The target is an ACT domain-containing protein from unclassified candidate division KSB1, possibly a single domain of it: MEKVQELFVILEDKPRALGELMKILSNNDVKILSIGVFVDSAKLIVNEPEETKKLLLSHNYAVEIRDVLKVQIDNSPKELAYITERIGHVGINISHAYGTTNARTNQLTLILDVADVKTALSLFS

The starting binder is a nanobody (VHH), numbered sequentially along its chain: EVQLVESGGGVVQPGGSLRLSCVASRIIVRLTMMAWYRQTPGNQRDWLATITSDGDTNYADSVKGRFTVSRDNAKNTVYLQMNSLRPEDTALYYCRDPDRGYWGQGTLVTVSS

Modelled complex:
Amino acid sequence: MEKVQELFVILEDKPRALGELMKILSNNDVKILSIGVFVDSAKLIVNEPEETKKLLLSHNYAVEIRDVLKVQIDNSPKELAYITERIGHVGINISHAYGTTNARTNQLTLILDVADVKTALSLFS
Amino acid sequence: EVQLVESGGGVVQPGGSLRLSCVASRIIVRLTMMAWYRQTPGNQRDWLATITSDGDTNYADSVKGRFTVSRDNAKNTVYLQMNSLRPEDTALYYCRDPDRGYWGQGTLVTVSS
Repeated sequence: MEKVQELFVILEDKPRALGELMKILSNNDVKILSIGVFVDSAKLIVNEPEETKKLLLSHNYAVEIRDVLKVQIDNSPKELAYITERIGHVGINISHAYGTTNARTNQLTLILDVADVKTALSLFS
Repeated sequence: EVQLVESGGGVVQPGGSLRLSCVASRIIVRLTMMAWYRQTPGNQRDWLATITSDGDTNYADSVKGRFTVSRDNAKNTVYLQMNSLRPEDTALYYCRDPDRGYWGQGTLVTVSS
């Protein structure tokens, strides 16, 4: 479990909004490590967060960097339940979660948007 | 609980101006990305303007040059200055903390000739 930087990008809910964002990132060789796309936003883990923020601001995107949790665990409901129950027990809200699995290793990688990343990390150290 | 309370809406003639306010509680506006949206009946909420924690501002093309977002950190308040109003600006206006998903209750702006 580690703290990573996430770009939160407001997207208009219209056709081509995501494609336009991806084209800008591609034209500037931004490497996307993780992506979550929602109705009115994109959440990105990228290789150069501060430089990518400057790039997107120059293209009139509303963008903010925030700290989030990256969790890599066995793809098991028991592991996920343990982590989320511990965070909830201390009153830390999880506002968003997104992730992917690796079928070869049966690993789940999650990005968790939590209100207090520092306190949440301390629960598992 | 986080609360966002909009005010300043009303009826105005085309070409007129209004200033909307959003008073926040239980979040710190200086440290928070704050945004304005608007909605007409039967439609989704449209993003209009954002002020980031660093003070950068961004605008939708439909309002750029006419609307200005600002904040007063001492009052924990975000503003939307709306100039050169048009009938198509008639809507319910919301302020939002988009990171955490909080919405205000909205304030109605009516632009009528």

The site centres on the target's strand residues F8, I10, V63 and E64, with R66 and H96 also on strands. Helix residues K53 and L57 and loop residues E12, D13, D40, N60, Y61 and A62 complete it. The binder's M33, W47, T50 and P98 pack against the nonpolar part, while CDR2 and CDR3 add hydrogen bonds and salt bridges. Every structure and change in binding here is computed, not measured.

The first candidate swaps G to E at position 101 in CDR3, where the glycine has no steady target contact. In this binder, the swap is predicted to boost binding. E101 makes no steady contact either, but the binder's D99 gains a hydrogen bond to the target's H96. Replacing a flexible glycine may steady the loop. This becomes the best design so far.

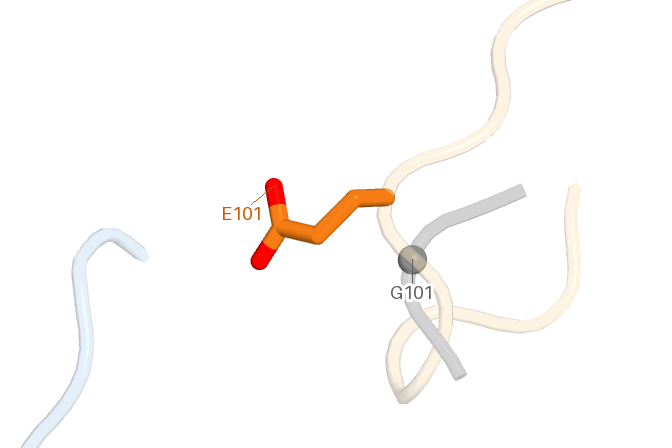
G to E at position 101, with the old binder overlaid on the new pose, old side chain gray and new orange; target residues, blue elsewhere, are too distant to draw. Throughout, dashed lines are the polar contacts of just the one model drawn; the text follows the consensus of the predictions, so the two can differ.

Next is R to F at position 96 in CDR3, where the arginine forms a salt bridge with the target's D40. This variant is predicted to bind far worse and has no reliable placement on the target. Phenylalanine cannot pair with a carboxylate, which probably explains the loss. R96 stays.

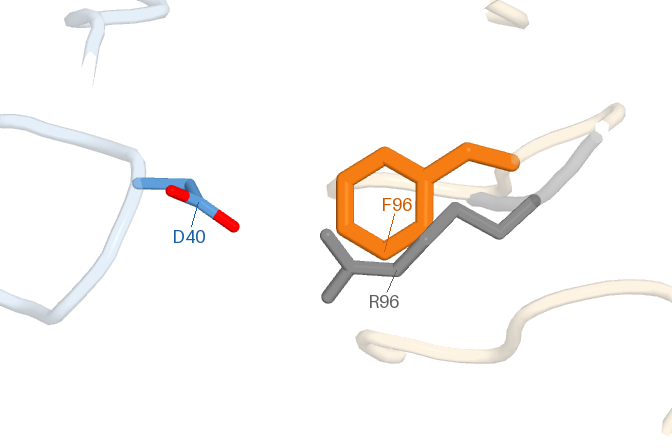
R to F at position 96, with the target's D40.

S to Y at position 53 changes a CDR2 serine that hydrogen-bonds to the target's E64 through both backbone and side chain. The modelled binder now binds much less readily, and its position is uncertain. The large ring likely does not fit where a small hydroxyl does, so serine is kept.

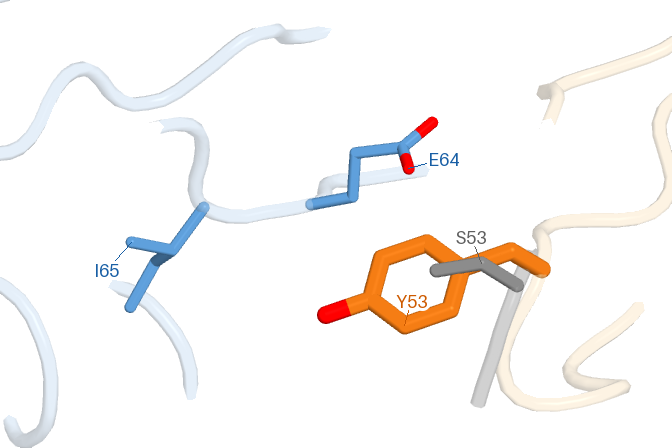
S to Y at position 53, with the target's E64 and I65.

N to G at position 58 alters a CDR2 residue that hydrogen-bonds to the backbone of the target's Y61 and packs against A62. The swap sharply reduces predicted binding, leaving no dependable pose, and is dropped. Glycine has no side chain to make either contact and may also loosen the local backbone.

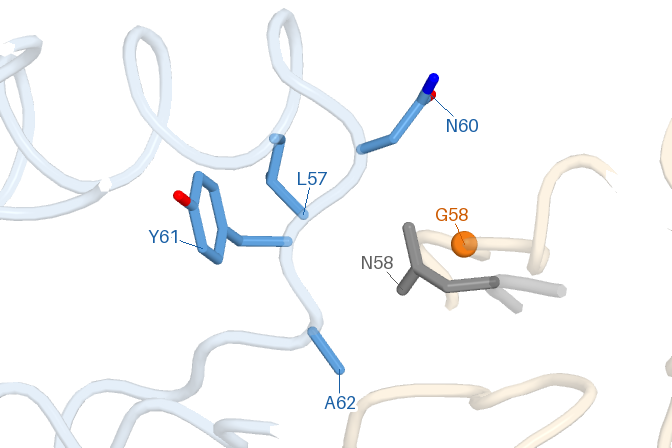
N to G at position 58, with the target's L57, N60, Y61 and A62.

R to Y at position 96 returns to the arginine paired with the target's D40. The variant is expected to bind far worse, with no convincing complex, and is discarded. Tyrosine can donate a hydrogen bond, but like phenylalanine it is uncharged, suggesting that the positive charge matters.

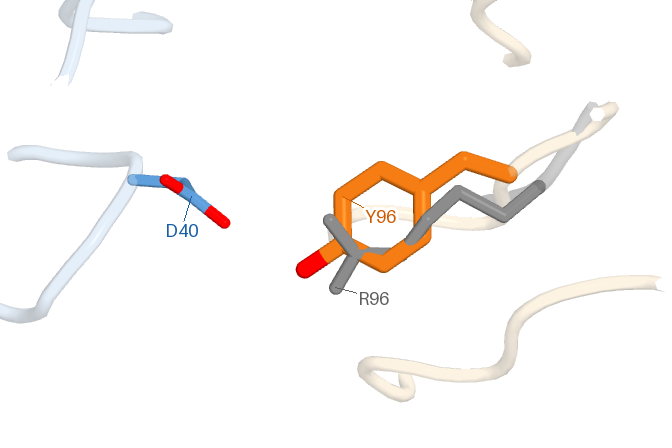
R to Y at position 96, with the target's D40.

P to V at position 98 replaces a CDR3 proline lying against the target's F8 and I10. The binder now binds much less readily in the prediction and finds no settled pose. Valine is nonpolar and similar in size, so the missing feature may be the ring that constrains proline's backbone. Proline remains.

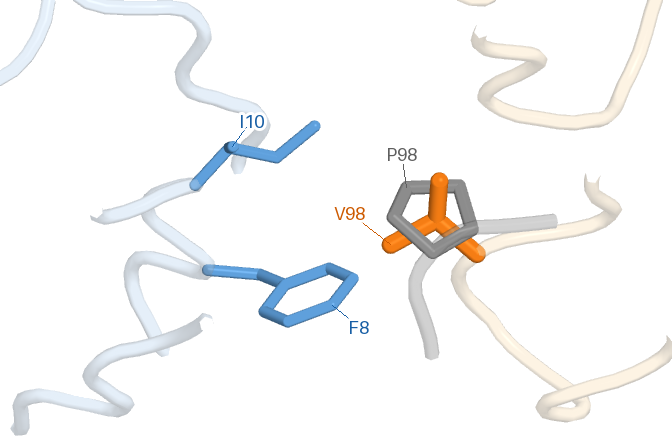
P to V at position 98, with the target's F8 and I10.

The next candidate swaps D to I at position 99 in CDR3. The aspartate touches the target's F8 and R66, forms salt bridges with K43 and R66, hydrogen-bonds to H96 and sits near the like-charged D113. In this binder, the swap greatly boosts predicted binding. I99 packs against the target's F8, E64 and R66, the binder's E101 takes over the bond to H96, and its D56 now touches the target's L57. Nonpolar packing and relief from charge repulsion apparently outweigh the lost salt bridges. This is now the best design so far.

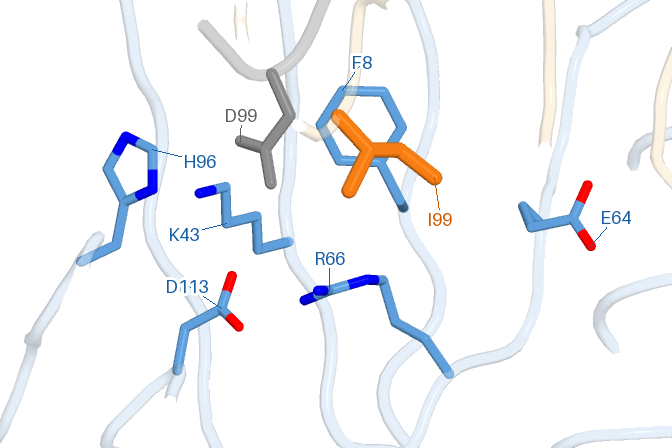
D to I at position 99, with the target's F8, K43, E64, R66, H96 and D113.

P to L at position 98 again changes the proline on the target's F8 and I10. This variant is predicted to bind far worse, cannot be placed with confidence and is set aside. A longer nonpolar side chain serves no better than valine, which again points to proline's particular shape.

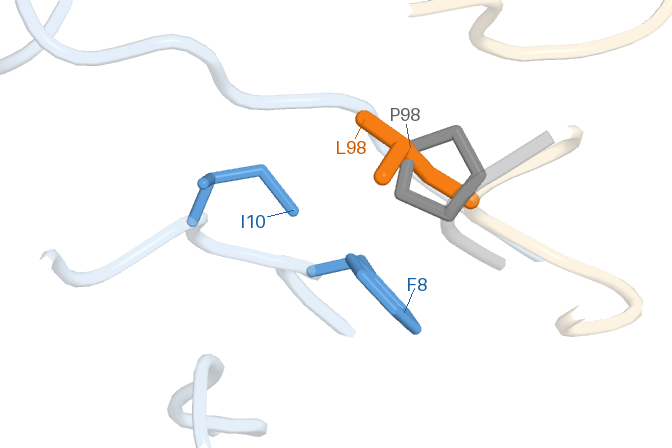
P to L at position 98, with the target's F8 and I10.

Y to H at position 59 changes a CDR2 residue whose backbone hydrogen-bonds to the target's N60. The binder is expected to bind about as before. H59 keeps that bond, and the side chain probably matters little because it takes no part in it. The swap is not carried forward.

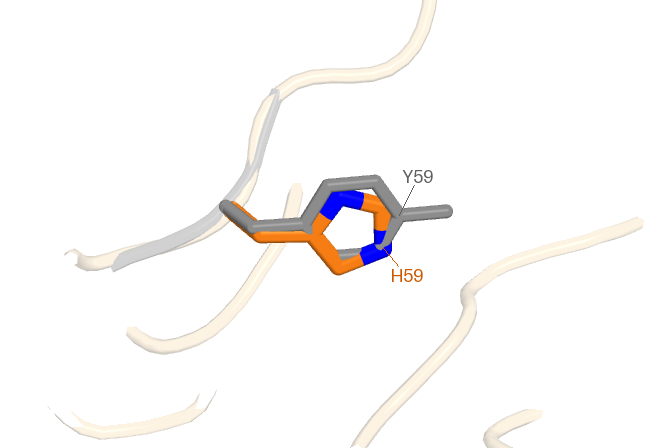
Y to H at position 59, with no target residue near enough to draw.

T to S at position 32 trims a CDR1 residue that only grazes the target's E64. The swap leaves predicted binding essentially unaltered. S32 has no steady contact, while the binder's N58 gains packing against the target's Y61. Position 32 seems peripheral, and the best design so far is unchanged.

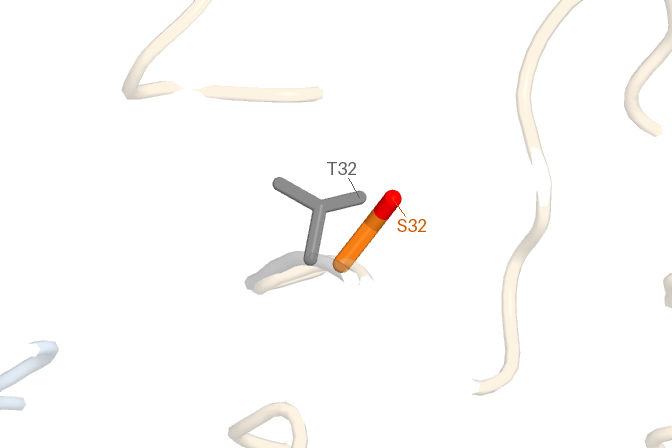
T to S at position 32, with no target residue near enough to draw.

One candidate combines T to L at position 32, S to N at 53, D to N at 56 and I to V at 99. The old residues respectively graze the target's E64, hydrogen-bond to E64, touch L57, and pack on F8, E64 and R66. The variant is predicted to bind far worse, with no trustworthy pose, and is dropped. Crowding near E64 or reduced packing at position 99 could contribute, but no swap can be singled out.

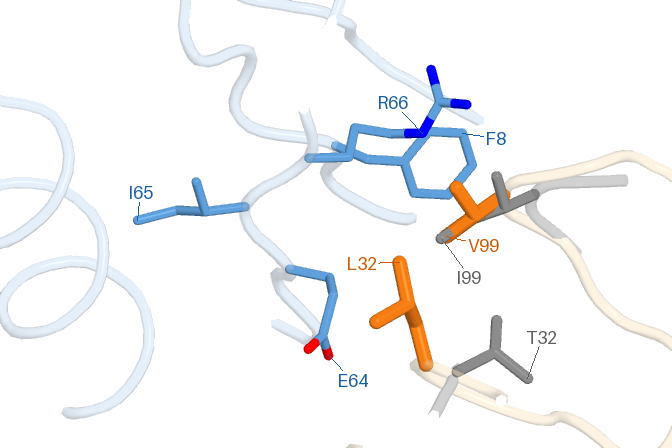
I to V at position 99 and T to L at 32, with the target's F8, E64, I65 and R66.

S to T at position 53 revisits the serine bonded to the target's E64. The modelled binder binds about as readily as before. T53 keeps the hydrogen bonds and adds packing on E64, and the binder's N58 packs against the target's Y61. Unlike tyrosine, threonine likely holds its hydroxyl where serine does. With no clear gain, serine stays.

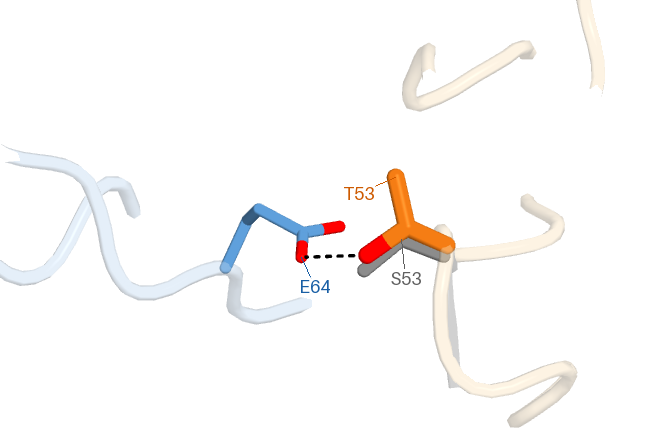
S to T at position 53, with the target's E64.

Another candidate joins T to I at position 52, S to H at 53, Y to W at 59 and P to A at 98. T52 in CDR2 brushes the target's V63 and E64, S53 bonds to E64, Y59's backbone bonds to N60, and P98 rests on F8 and I10. Together the swaps sharply reduce predicted binding and leave the pose unresolved, so none is kept. Positions 53 and 98 are plausible causes given their earlier sensitivity, though neither is isolated here.

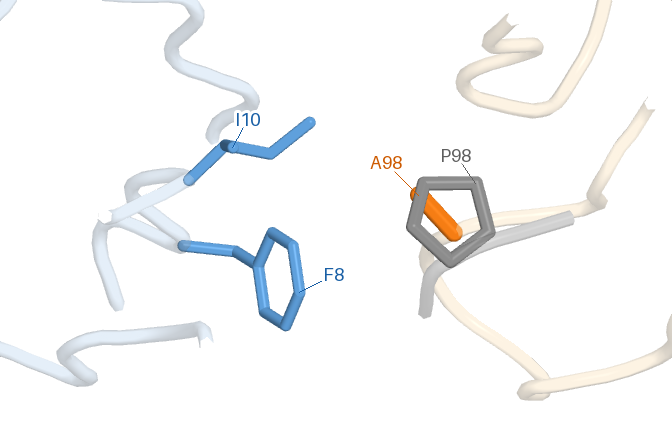
P to A at position 98, overlaid on the earlier pose, with the target's F8 and I10.

D to N at position 56 removes the charge from a CDR2 residue touching the target's L57. This variant is expected to bind about the same and is not adopted. N56 packs on L57 too, a contact that presumably needs no charge. This swap alone therefore seems unlikely to explain the loss in the earlier combination containing it.

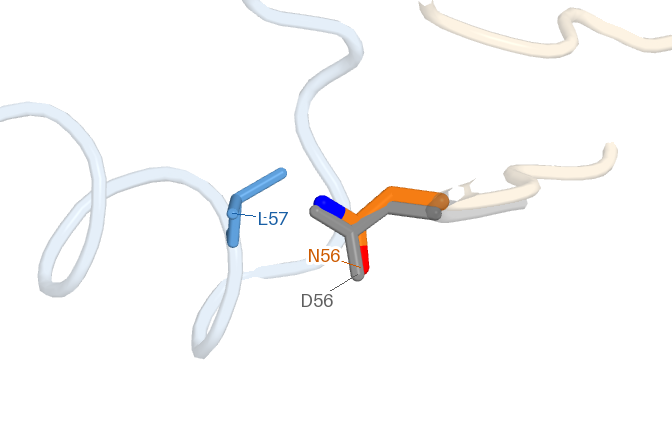
D to N at position 56, with the target's L57.

Next come M to N at position 33, S to Y at 53, Y to L at 59 and E to Y at 101. M33 in CDR1 packs across the target's F8, I10, A62, V63 and E64, while S53 bonds to E64, Y59's backbone to N60, and E101 to H96. The binder now binds much less readily in the prediction, with no credible placement, and the set is discarded. Tyrosine at 53 caused a similar loss alone and may suffice. A polar asparagine could also suit the nonpolar patch poorly.

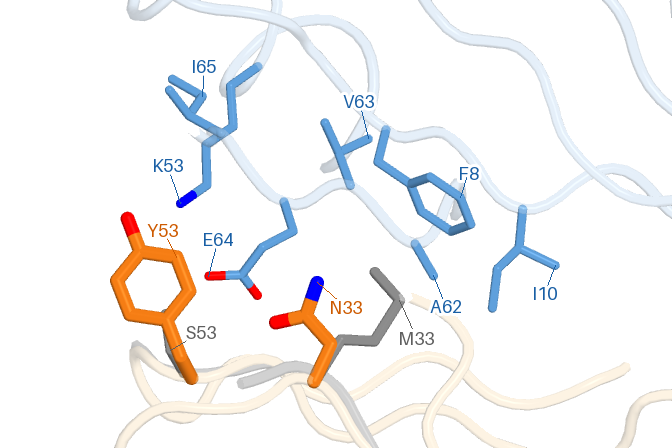
M to N at position 33 and S to Y at 53, overlaid on the earlier pose, with the target's F8, I10, K53, A62, V63, E64 and I65.

A further candidate swaps T to S at position 32, D to E at 54, D to E at 56 and N to S at 58. T32 grazes the target's E64, D54 forms a salt bridge with K53, D56 touches L57, and N58 bonds to N60 and Y61's backbone while packing on A62. In this binder, the combination is predicted to boost binding. S32 has no steady contact and E54 only brushes the target's K53, but E56 takes over that salt bridge while still packing on L57. S58 loses the bond to N60 but keeps the Y61 and A62 contacts, which glycine could not supply. The longer reach of E56 may help, though the gain belongs to the whole set, which is carried forward.

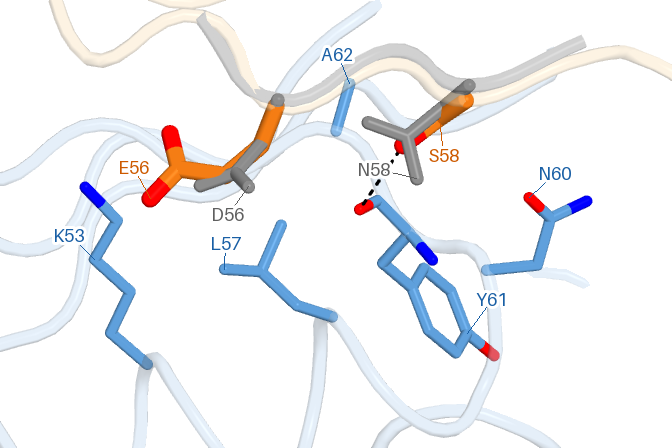
N to S at position 58 and D to E at 56, with the target's K53, L57, N60, Y61 and A62.

That candidate is the best overall, with S32, E54, E56, S58, I99 and E101 differing from the start. It has a confidently modelled interface and is predicted to bind far better than the starting nanobody.

Its sequence is: EVQLVESGGGVVQPGGSLRLSCVASRIIVRLSMMAWYRQTPGNQRDWLATITSEGETSYADSVKGRFTVSRDNAKNTVYLQMNSLRPEDTALYYCRDPIREYWGQGTLVTVSS

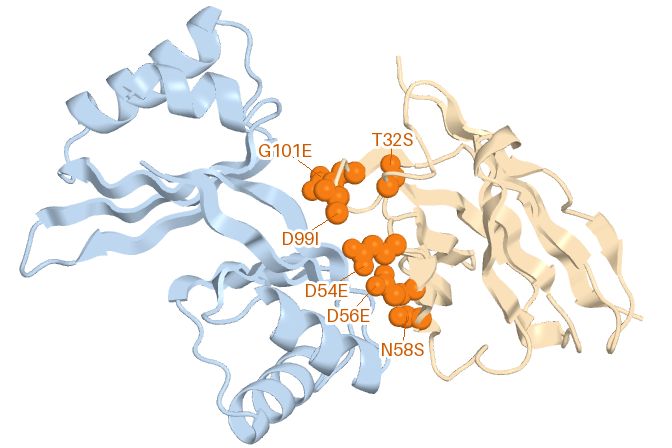
The final complex, with the target pale blue, the binder pale orange and side chains that differ from the start as orange spheres.

Against this target, the predictions favor nonpolar cover for the patch around F8 and I10, supplied by the binder's M33, W47, T50, P98 and I99. Position 98 prefers proline, and position 99 does much better with isoleucine than with aspartate, despite the target's nearby basic residues.

Around that patch, they favor arginine at binder position 96 for the target's D40, a small hydroxyl at 53 for E64, and a small polar side chain at 58 for Y61's backbone. The best design also offers acidic side chains to the target's K53 and H96, from positions 56 and 101. Binder positions 32 and 59 tolerate the modest swaps tried singly. The changes to avoid are aromatics at 96, tyrosine at 53, glycine at 58, and valine or leucine at 98.